# Shaping a helical minibinder against a DUF4138 protein

The target is a DUF4138 domain-containing protein from Flavobacteriaceae, shown here as what may be a single domain: MLKSSFERIKTKRKKGIKIQLQKMVYNTSEVYLVIEIKNRSGIDFEIDYLNVYRTNGNNKRKASYQRLGQEVIYKHKTPETIVNGRSQRFIYVLPKFVLGDNEKLVLELKETNGSRKIIL

The starting binder has 72 residues: DIIEELYKQFKSKVEDVIKNLKGYRDTEGAKKLRKKLEEEKKKLKKYRKYSDEDIEKVFRMILSDFILYLSQ

Predicted structure:
Amino acid sequence: MLKSSFERIKTKRKKGIKIQLQKMVYNTSEVYLVIEIKNRSGIDFEIDYLNVYRTNGNNKRKASYQRLGQEVIYKHKTPETIVNGRSQRFIYVLPKFVLGDNEKLVLELKETNGSRKIIL
Amino acid sequence: DIIEELYKQFKSKVEDVIKNLKGYRDTEGAKKLRKKLEEEKKKLKKYRKYSDEDIEKVFRMILSDFILYLSQ
């Protein structure tokens, strides 16, 4: 038997910020995304948004690339600011979805009043 | 009773989560989760006016909190 975690882990690091999708937990109608953001950038990271997208398109032709926003129906313990040197783990709840063969789940994290954008 | 109906739906979701985490047994964590769900149901029955969304938010909060603890 597989160990308890079929865990889908995606990690992206950029300019001292690490964002990680640690686990996807499904029930009948919803998916719970376990997300962690760690800040080792030297300055506080104020979150403008963290959006979830489903991408659909040919990766060789960015002009045809599409991102379809996914509704986040509930957020649990989502930080407004991640202080330098700290991390926060939290939950995004979405309606259960099925990705098509050419689709990927994408998380986009954007800083308030800054240029830092991390795409997972 | 709308609270009982939603309680049953979320209790089912709780049991689905426990089942989907295959290494998880009916242990102290699961017992505490079930107890917390029951306690919050009792609190919700004291509200004079609430929306279905408010009730669902409470139950989602409980489940999310549980998932975070399991993900350590």

The site lies mostly on the target's β-strands. Target residues V25, Y32, Y74, F90 and I91 offer hydrophobic and aromatic surface, while N27, E30, H76, K77 and R89 add polar and charged groups. The starting binder lays its third helix across this surface, and its first helix meets the target around N27.

The structures here all come from prediction, and every verdict on binding is a computed judgment of the modelled interface rather than a measurement. Each trial mutates the current lead, meaning the best binder up to that point.

## The second helix

What happens with T27->Q, at a position in the binder's second helix where threonine makes no lasting contact with the target?

Predicted affinity is much higher, and this variant becomes the current lead. The glutamine finds no regular partner either, but contacts change elsewhere. Binder R34 reaches target M1 and L2, and binder L63 meets target N27. In the binder's first helix, K13 and D16 let go of target N27, and K13 loses its salt bridge to target E30. The benefit may come from how the helices settle on the site, since no direct contact explains it.

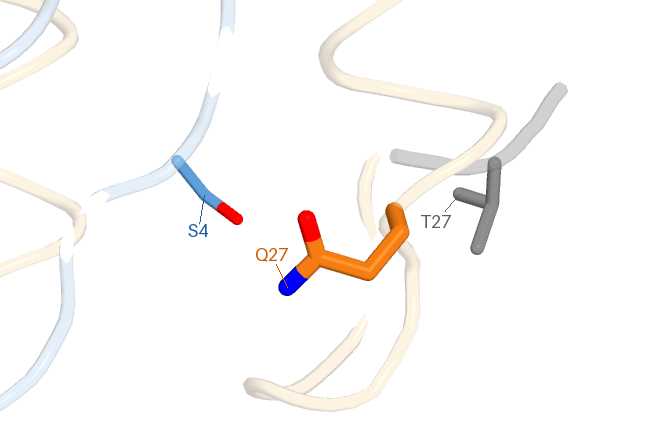
T27->Q near target S4, with the old binder laid onto the new pose, the old side chain in gray, the new one in orange and the target residue in blue. Here and below, any dashes link polar atoms that lie close in one sampled model; the text counts only contacts that most of the models share.

## The central face of the third helix

Binder L63 rests against target N27 and Y32. How does L63->I fare?

It is predicted to impair binding, so leucine stays. Isoleucine keeps the contact with target Y32 but misses N27. The two side chains are the same size, which suggests that shape matters: branching next to the backbone may leave less reach across this patch.

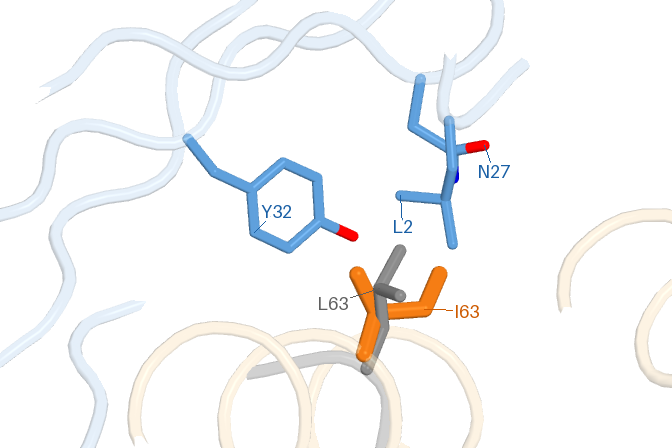
L63->I beside target L2, N27 and Y32.

What does L68->S do, given that binder L68 lies against target R89, F90 and I91?

The result is a far poorer predicted binder and is set aside. Serine retains only target I91, and the binder shifts position. Binder D26 pairs with target K23 and binder Q27 meets target V25, while contacts with target M1, L2 and Y74 made by binder R34 and M61 disappear. A small polar group probably cannot cover the surface that leucine buries.

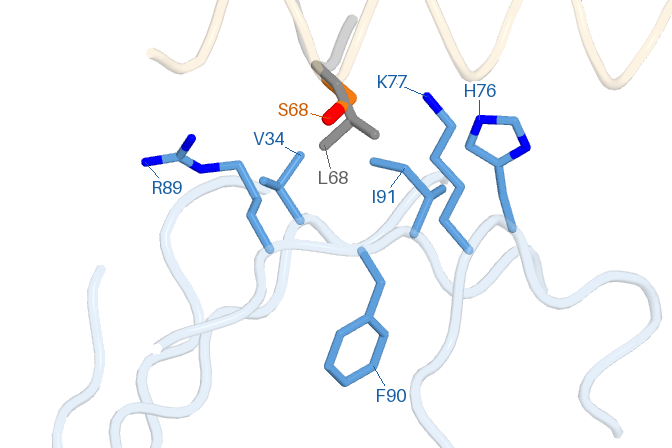
L68->S among target V34, H76, K77, R89, F90 and I91.

Binder D65 forms a hydrogen bond with target H76 and a salt bridge with target K77. What follows from D65->Q?

Predicted affinity is about the same, and the current lead keeps its aspartate. Glutamine leans on target H76 without either polar interaction, and the backbone of binder L68 gains a hydrogen bond to target R89. The salt bridge may be worth little, as is common near solvent, or the new bond may offset its loss.

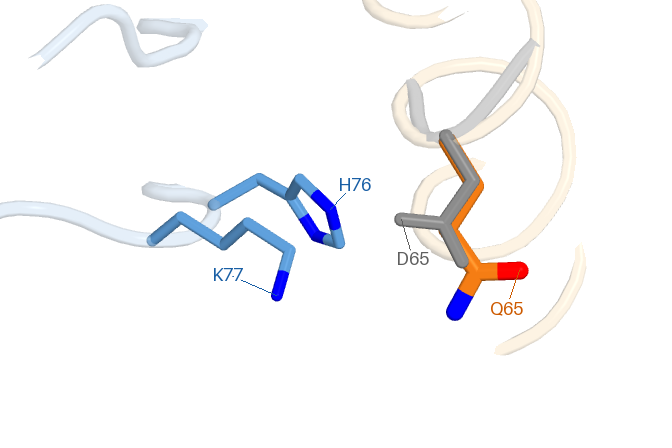
D65->Q next to target H76 and K77.

How does S64->A affect the spot where binder S64 nestles against target H76 and I91?

The mutation is computed to be unfavorable and is not kept. Alanine touches both residues and adds target Y32, while binder R34 gains a hydrogen bond to target N27, so the contacts do not explain the decline. Serine's small hydroxyl may suit this partly polar spot.

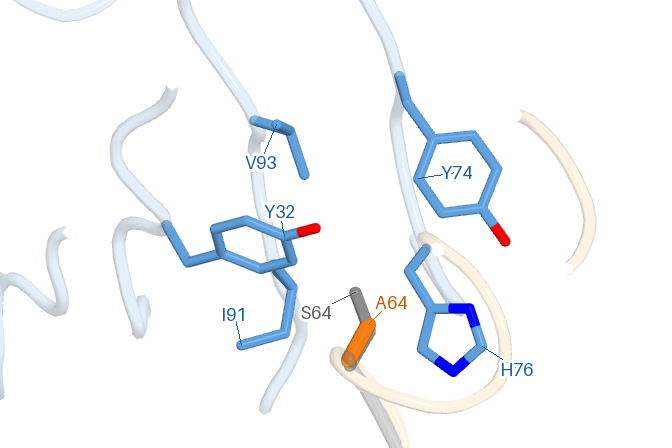
S64->A surrounded by target Y32, Y74, H76, I91 and V93.

And what about S64->K, replacing the same serine beside target H76 and I91?

Predicted affinity is far lower, and serine again stays. The binder can no longer be placed reliably on the target, so new contacts cannot be described. A long, charged side chain probably has too little room where the helix lies close to the strands.

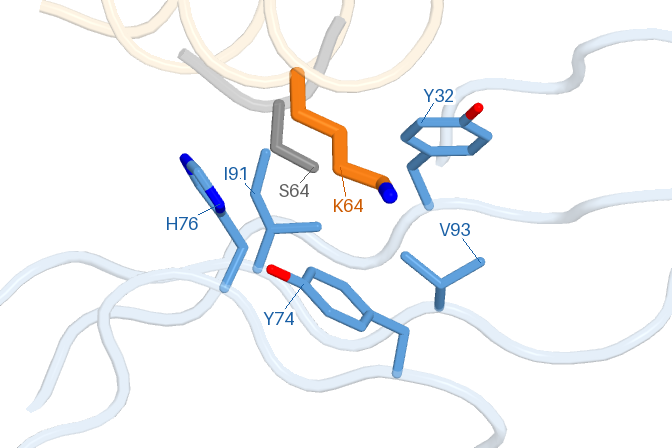
S64->K with target Y32, Y74, H76, I91 and V93.

## The rim of the site and a binder loop

Near the end of the third helix, binder S71 only grazes target K23, V34 and R89. What comes of S71->Q?

Predicted binding is essentially unchanged, so the mutation is left behind. The longer glutamine makes fuller contact with target V34 and R89. Any gain may be cancelled by the cost of holding a flexible polar side chain in place.

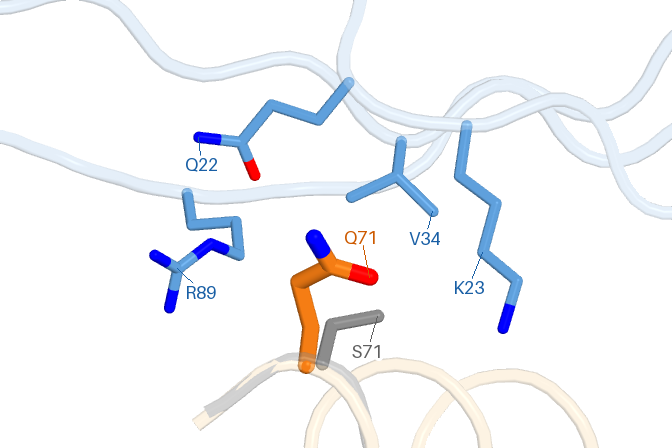
S71->Q near target Q22, K23, V34 and R89.

Binder F59 makes glancing contact with target N27 and Y32. What is the effect of F59->Y?

It is predicted to improve binding, and Y59 joins Q27 in the current lead. The tyrosine forms a hydrogen bond with target N27, as does binder R34, and binder K57 settles against target Y74. The added hydroxyl plausibly lets the ring engage a polar partner at the rim.

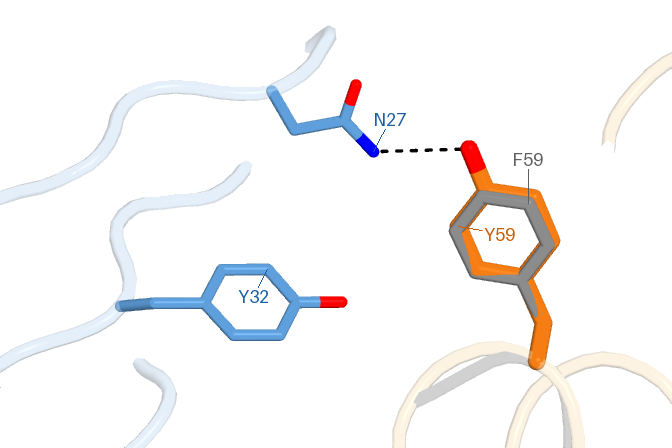
F59->Y beside target N27 and Y32.

What does L70->I change, where binder L70 just brushes target K23?

The mutation is computed to be neutral and is not adopted. Isoleucine touches target K23 just as lightly, although the backbone of binder L68 picks up a hydrogen bond to target R89. With so little contact, side-chain branching probably matters less here than at binder position 63.

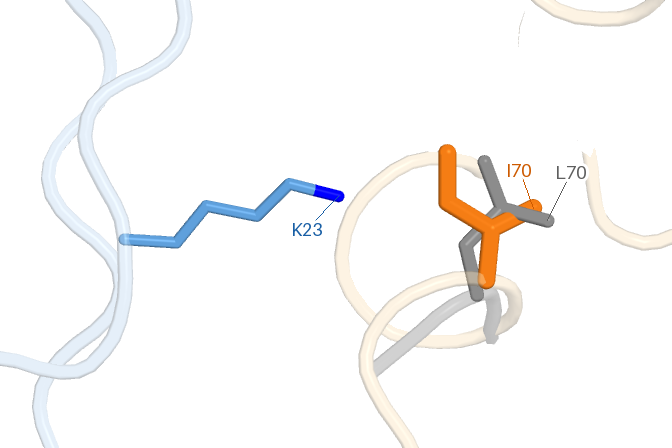
L70->I next to target K23.

Binder Y24 sits in a loop and has no persistent partner on the target. How does Y24->L turn out?

Predicted affinity holds roughly level, and the current lead stands. Leucine also stays clear of the target, consistent with a position that contributes little directly to the interface.

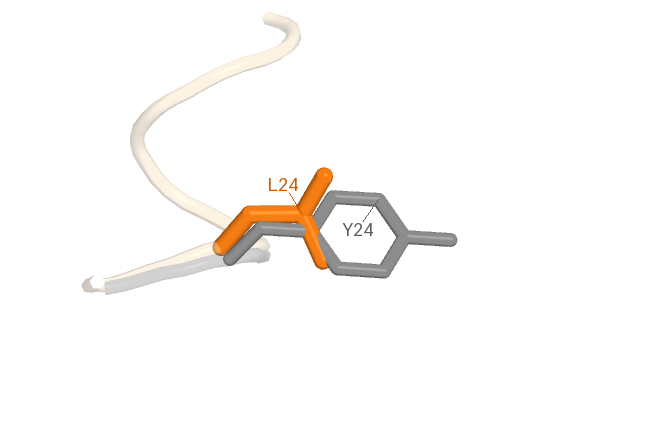
Y24->L, with no target residue close enough to be drawn.

## Along the third helix and across to the second

Binder R60 forms a salt bridge with target E30 and touches Y74, binder L68 covers target R89, F90 and I91, and binder Q72 skims target R89. What happens when R60->A, L68->V and Q72->R come together?

The trio is computed to be strongly unfavorable and is dropped. No dependable arrangement of the complex emerges. Alanine cannot form the salt bridge, valine has less reach than leucine, and the new arginine could repel target R89. Any of these might contribute, and this trial cannot separate them.

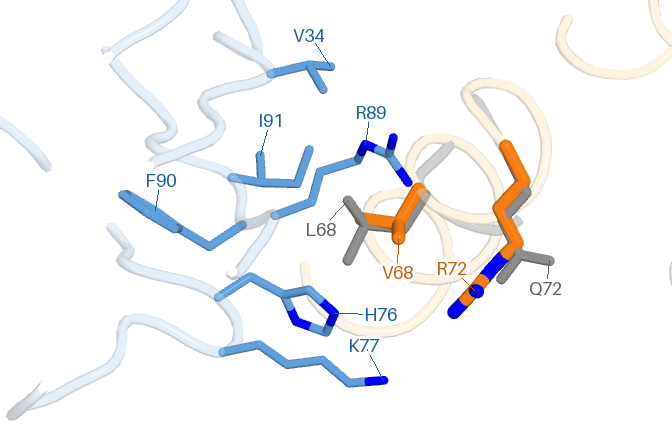
L68->V and Q72->R with target V34, H76, K77, R89, F90 and I91.

How do Q27->H, L63->V and S64->T fare as a set? Beforehand, binder Q27 brushes target L2 and S4, binder L63 contacts target L2, N27 and Y32, and binder S64 meets target H76 and I91.

They make a much poorer predicted binder, and none is retained. Histidine has no stable contact, and valine keeps only target Y32. Threonine touches target Y32, Y74, H76 and I91, with a hydrogen bond to H76. Nearby, binder D65 loses its salt bridge and binder L68 trades target F90 for K77. Two adjacent β-branched residues may disturb the seating of the helix, though no single mutation can be blamed.

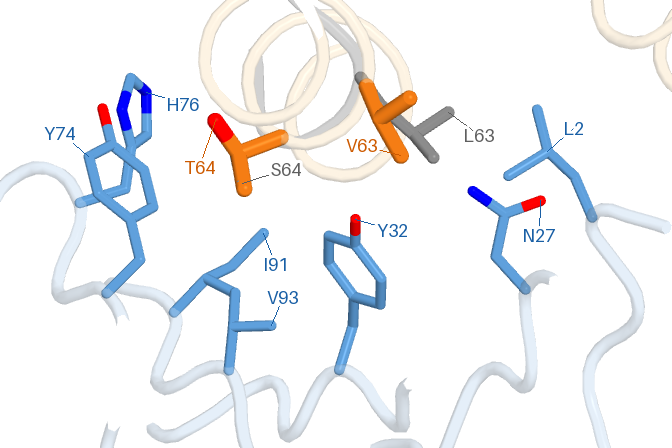
S64->T and L63->V among target L2, N27, Y32, Y74, H76, I91 and V93.

Binder M61 lies on target Y74, binder D65 pairs with target H76 and K77, and binder I67 fits among target V25, Y32 and I91. What results from combining M61->L, D65->E and I67->E?

The combination is predicted to impair binding severely, leaving the current lead in place. Binder L61 and E65 make only faint contact. Binder E67 forms a salt bridge with target K23 and still touches V25, but leaves Y32 and I91. Elsewhere, binder E56 approaches the similarly charged target E30. Putting a charge on a hydrophobic patch is a plausible cost, although I67->E is not tested alone.

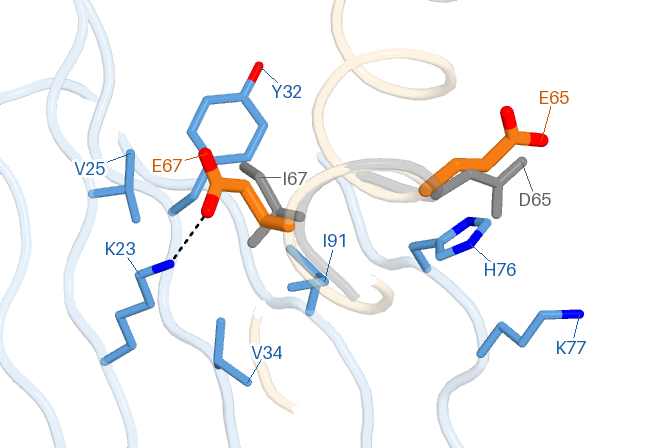
I67->E and D65->E with target K23, V25, Y32, V34, H76, K77 and I91.

What about Q27->L, S64->N and Q72->F together? Binder Q27 lightly touches target L2 and S4, binder S64 sits against target H76 and I91, and binder Q72 grazes target R89.

Predicted affinity is much lower, and the set is discarded. Leucine skims target K3, S5 and V25, asparagine adds target Y32 and Y74 to serine's partners, and phenylalanine lies against target Q22, K23 and R89. Meanwhile, binder Y59 loses its hydrogen bond, and binder K57 and M61 leave target Y74. The new contacts may displace more useful ones, but each mutation's share is unclear.

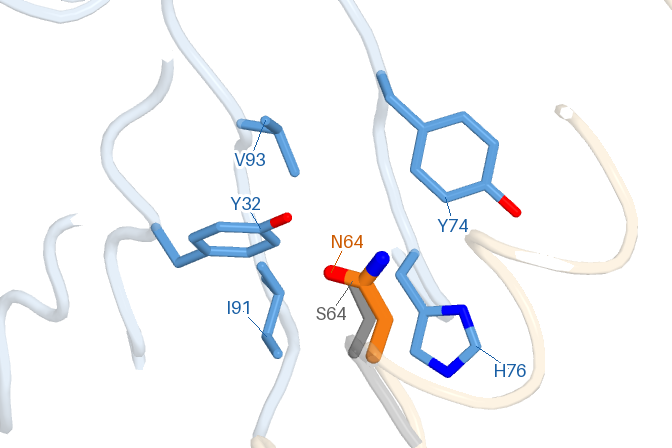
S64->N amid target Y32, Y74, H76, I91 and V93.

With binder M61 resting on target Y74, what does M61->F do?

This mutation is computed to be unfavorable, so methionine remains. The ring contacts target H76 instead of Y74, and binder E56 moves close to target E30, another negative charge. Flexible methionine may follow the tyrosine's surface more easily than a rigid ring can.

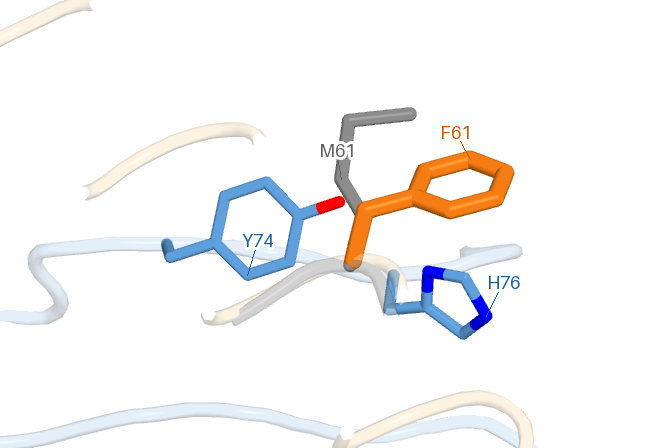
M61->F beside target Y74 and H76.

## The second helix, the loop before it and the rim

Binder Q27 has only marginal contact with target L2 and S4. How does Q27->E compare?

It is a comparable predicted binder, and glutamine stays in the current lead. Glutamate finds no consistent partner, and binder R34 loses its hydrogen bond to target N27. The position seems to tolerate a negative charge on a side chain of similar shape.

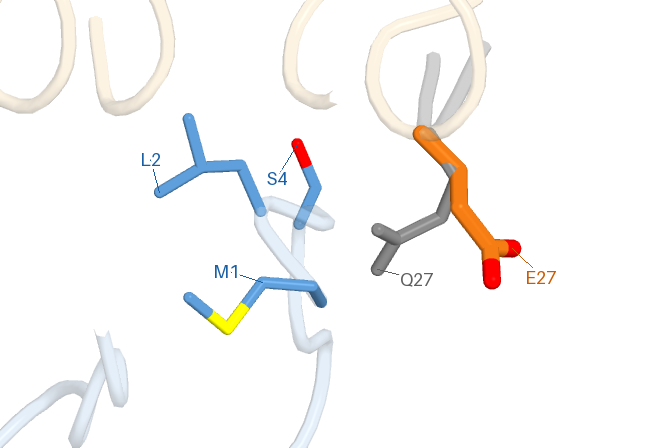
Q27->E near target M1, L2 and S4.

Binder loop residues Y24 and R25 make no sustained target contact, while binder Y59 has a hydrogen bond to target N27. What happens with Y24->L, R25->S and Y59->F together?

The variant is a better predicted binder, and all three mutations pass into the current lead. The loop residues still stay off the target, and the restored F59 merely brushes target Y32. In the second helix, however, binder D26 gains a salt bridge to target K23, and binder Q27 lies against target Y26 and forms a hydrogen bond to its backbone. Binder K57 leaves target Y74, and binder L63 leaves target N27.

The altered loop may help seat the second helix. Y24->L alone is computed to be neutral, and the earlier comparison at position 59 favors tyrosine, so R25->S or an interplay among the mutations could be responsible. No trial isolates R25->S.

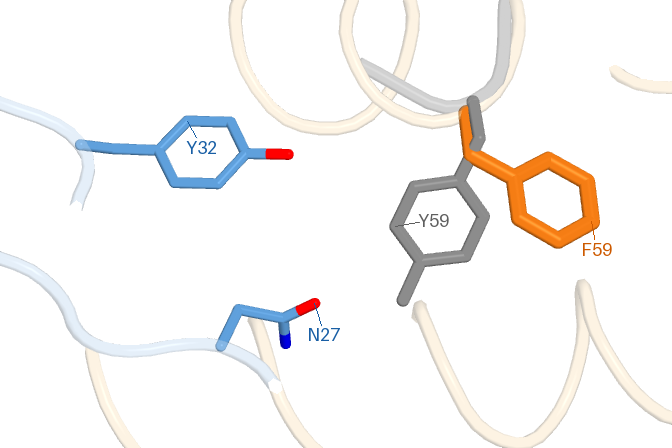
Y59->F next to target N27 and Y32.

## Around target H76

In the current lead, binder D65 forms a hydrogen bond with target H76. What is the effect of D65->H?

Predicted affinity hardly moves, and aspartate is retained. Histidine loses the hydrogen bond and only grazes target H76. Together with the glutamine variant, this suggests that the polar contacts at binder position 65 are dispensable.

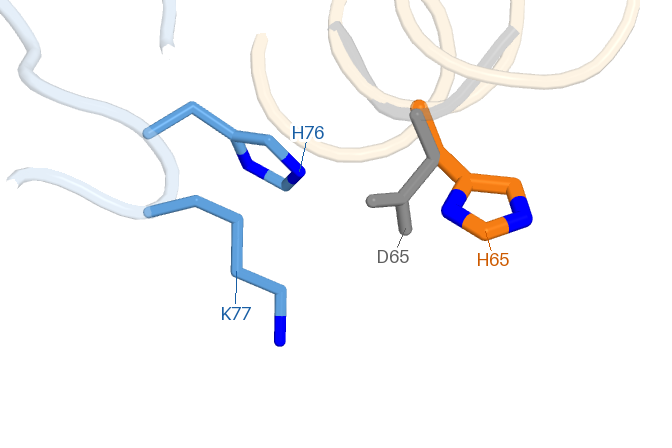
D65->H beside target H76 and K77.

Binder S64 still sits against target H76 and I91. What does S64->N do on its own?

It is predicted to impair binding and is not carried forward. Asparagine contacts target Y32, Y74, H76 and I91, while binder M61 loses target Y74 and binder R34 shifts toward target T28 and E30. The extra bulk may disturb neighboring contacts. Because alanine also falls short, serine's combination of small size and polarity seems to be what fits.

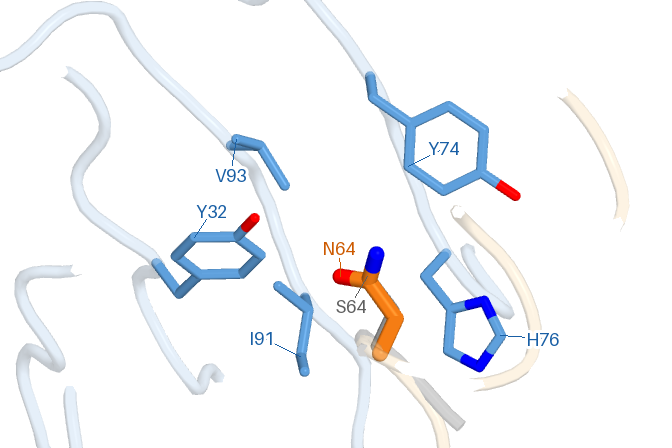
S64->N with target Y32, Y74, H76, I91 and V93 around it.

## The whole interface

The best design overall carries Y24->L, R25->S and T27->Q relative to the start: DIIEELYKQFKSKVEDVIKNLKGLSDQEGAKKLRKKLEEEKKKLKKYRKYSDEDIEKVFRMILSDFILYLSQ

It is a far better predicted binder than the starting design, and its interface is modelled with confidence.

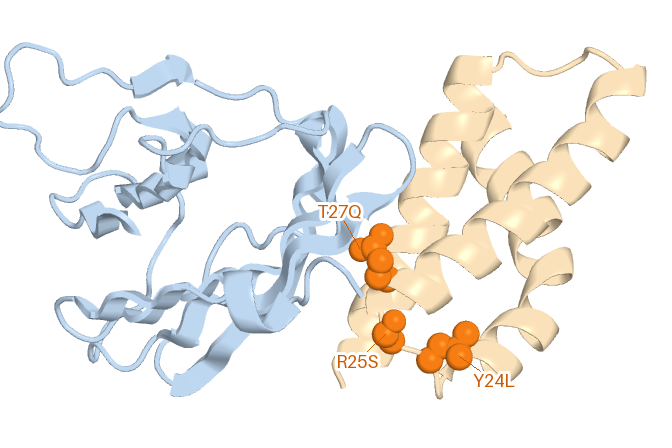
The whole final complex, with the target in pale blue, the binder in pale orange and the side chains that differ from the start as orange spheres.

What does this target want from a binder?

The predictions favor a closely fitted third helix with a hydrophobic face: binder L63 on target Y32, binder I67 among target V25, Y32 and I91, and binder L68 on target R89, F90 and I91. Between them, position 64 does best with serine. Binder M61 offers flexible contact with target Y74, and binder R60 supplies a positive charge for target E30. The case for R60 and I67 is less direct, as they are mutated only in combinations.

The favored second helix is polar, with binder D26 pairing with target K23, binder Q27 bonding to the backbone of target Y26, and binder R34 bonding to target N27. The loop before it appears to matter without touching the target. Binder positions 65, 70 and 71 tolerate the single mutations tried.

The predictions argue against β-branching at binder position 63, added bulk or loss of the hydroxyl at 64, a small polar residue at 68, phenylalanine at 61 and, more tentatively, a negative charge at 67. They favor preserving the fit of this central face over simply adding contacts.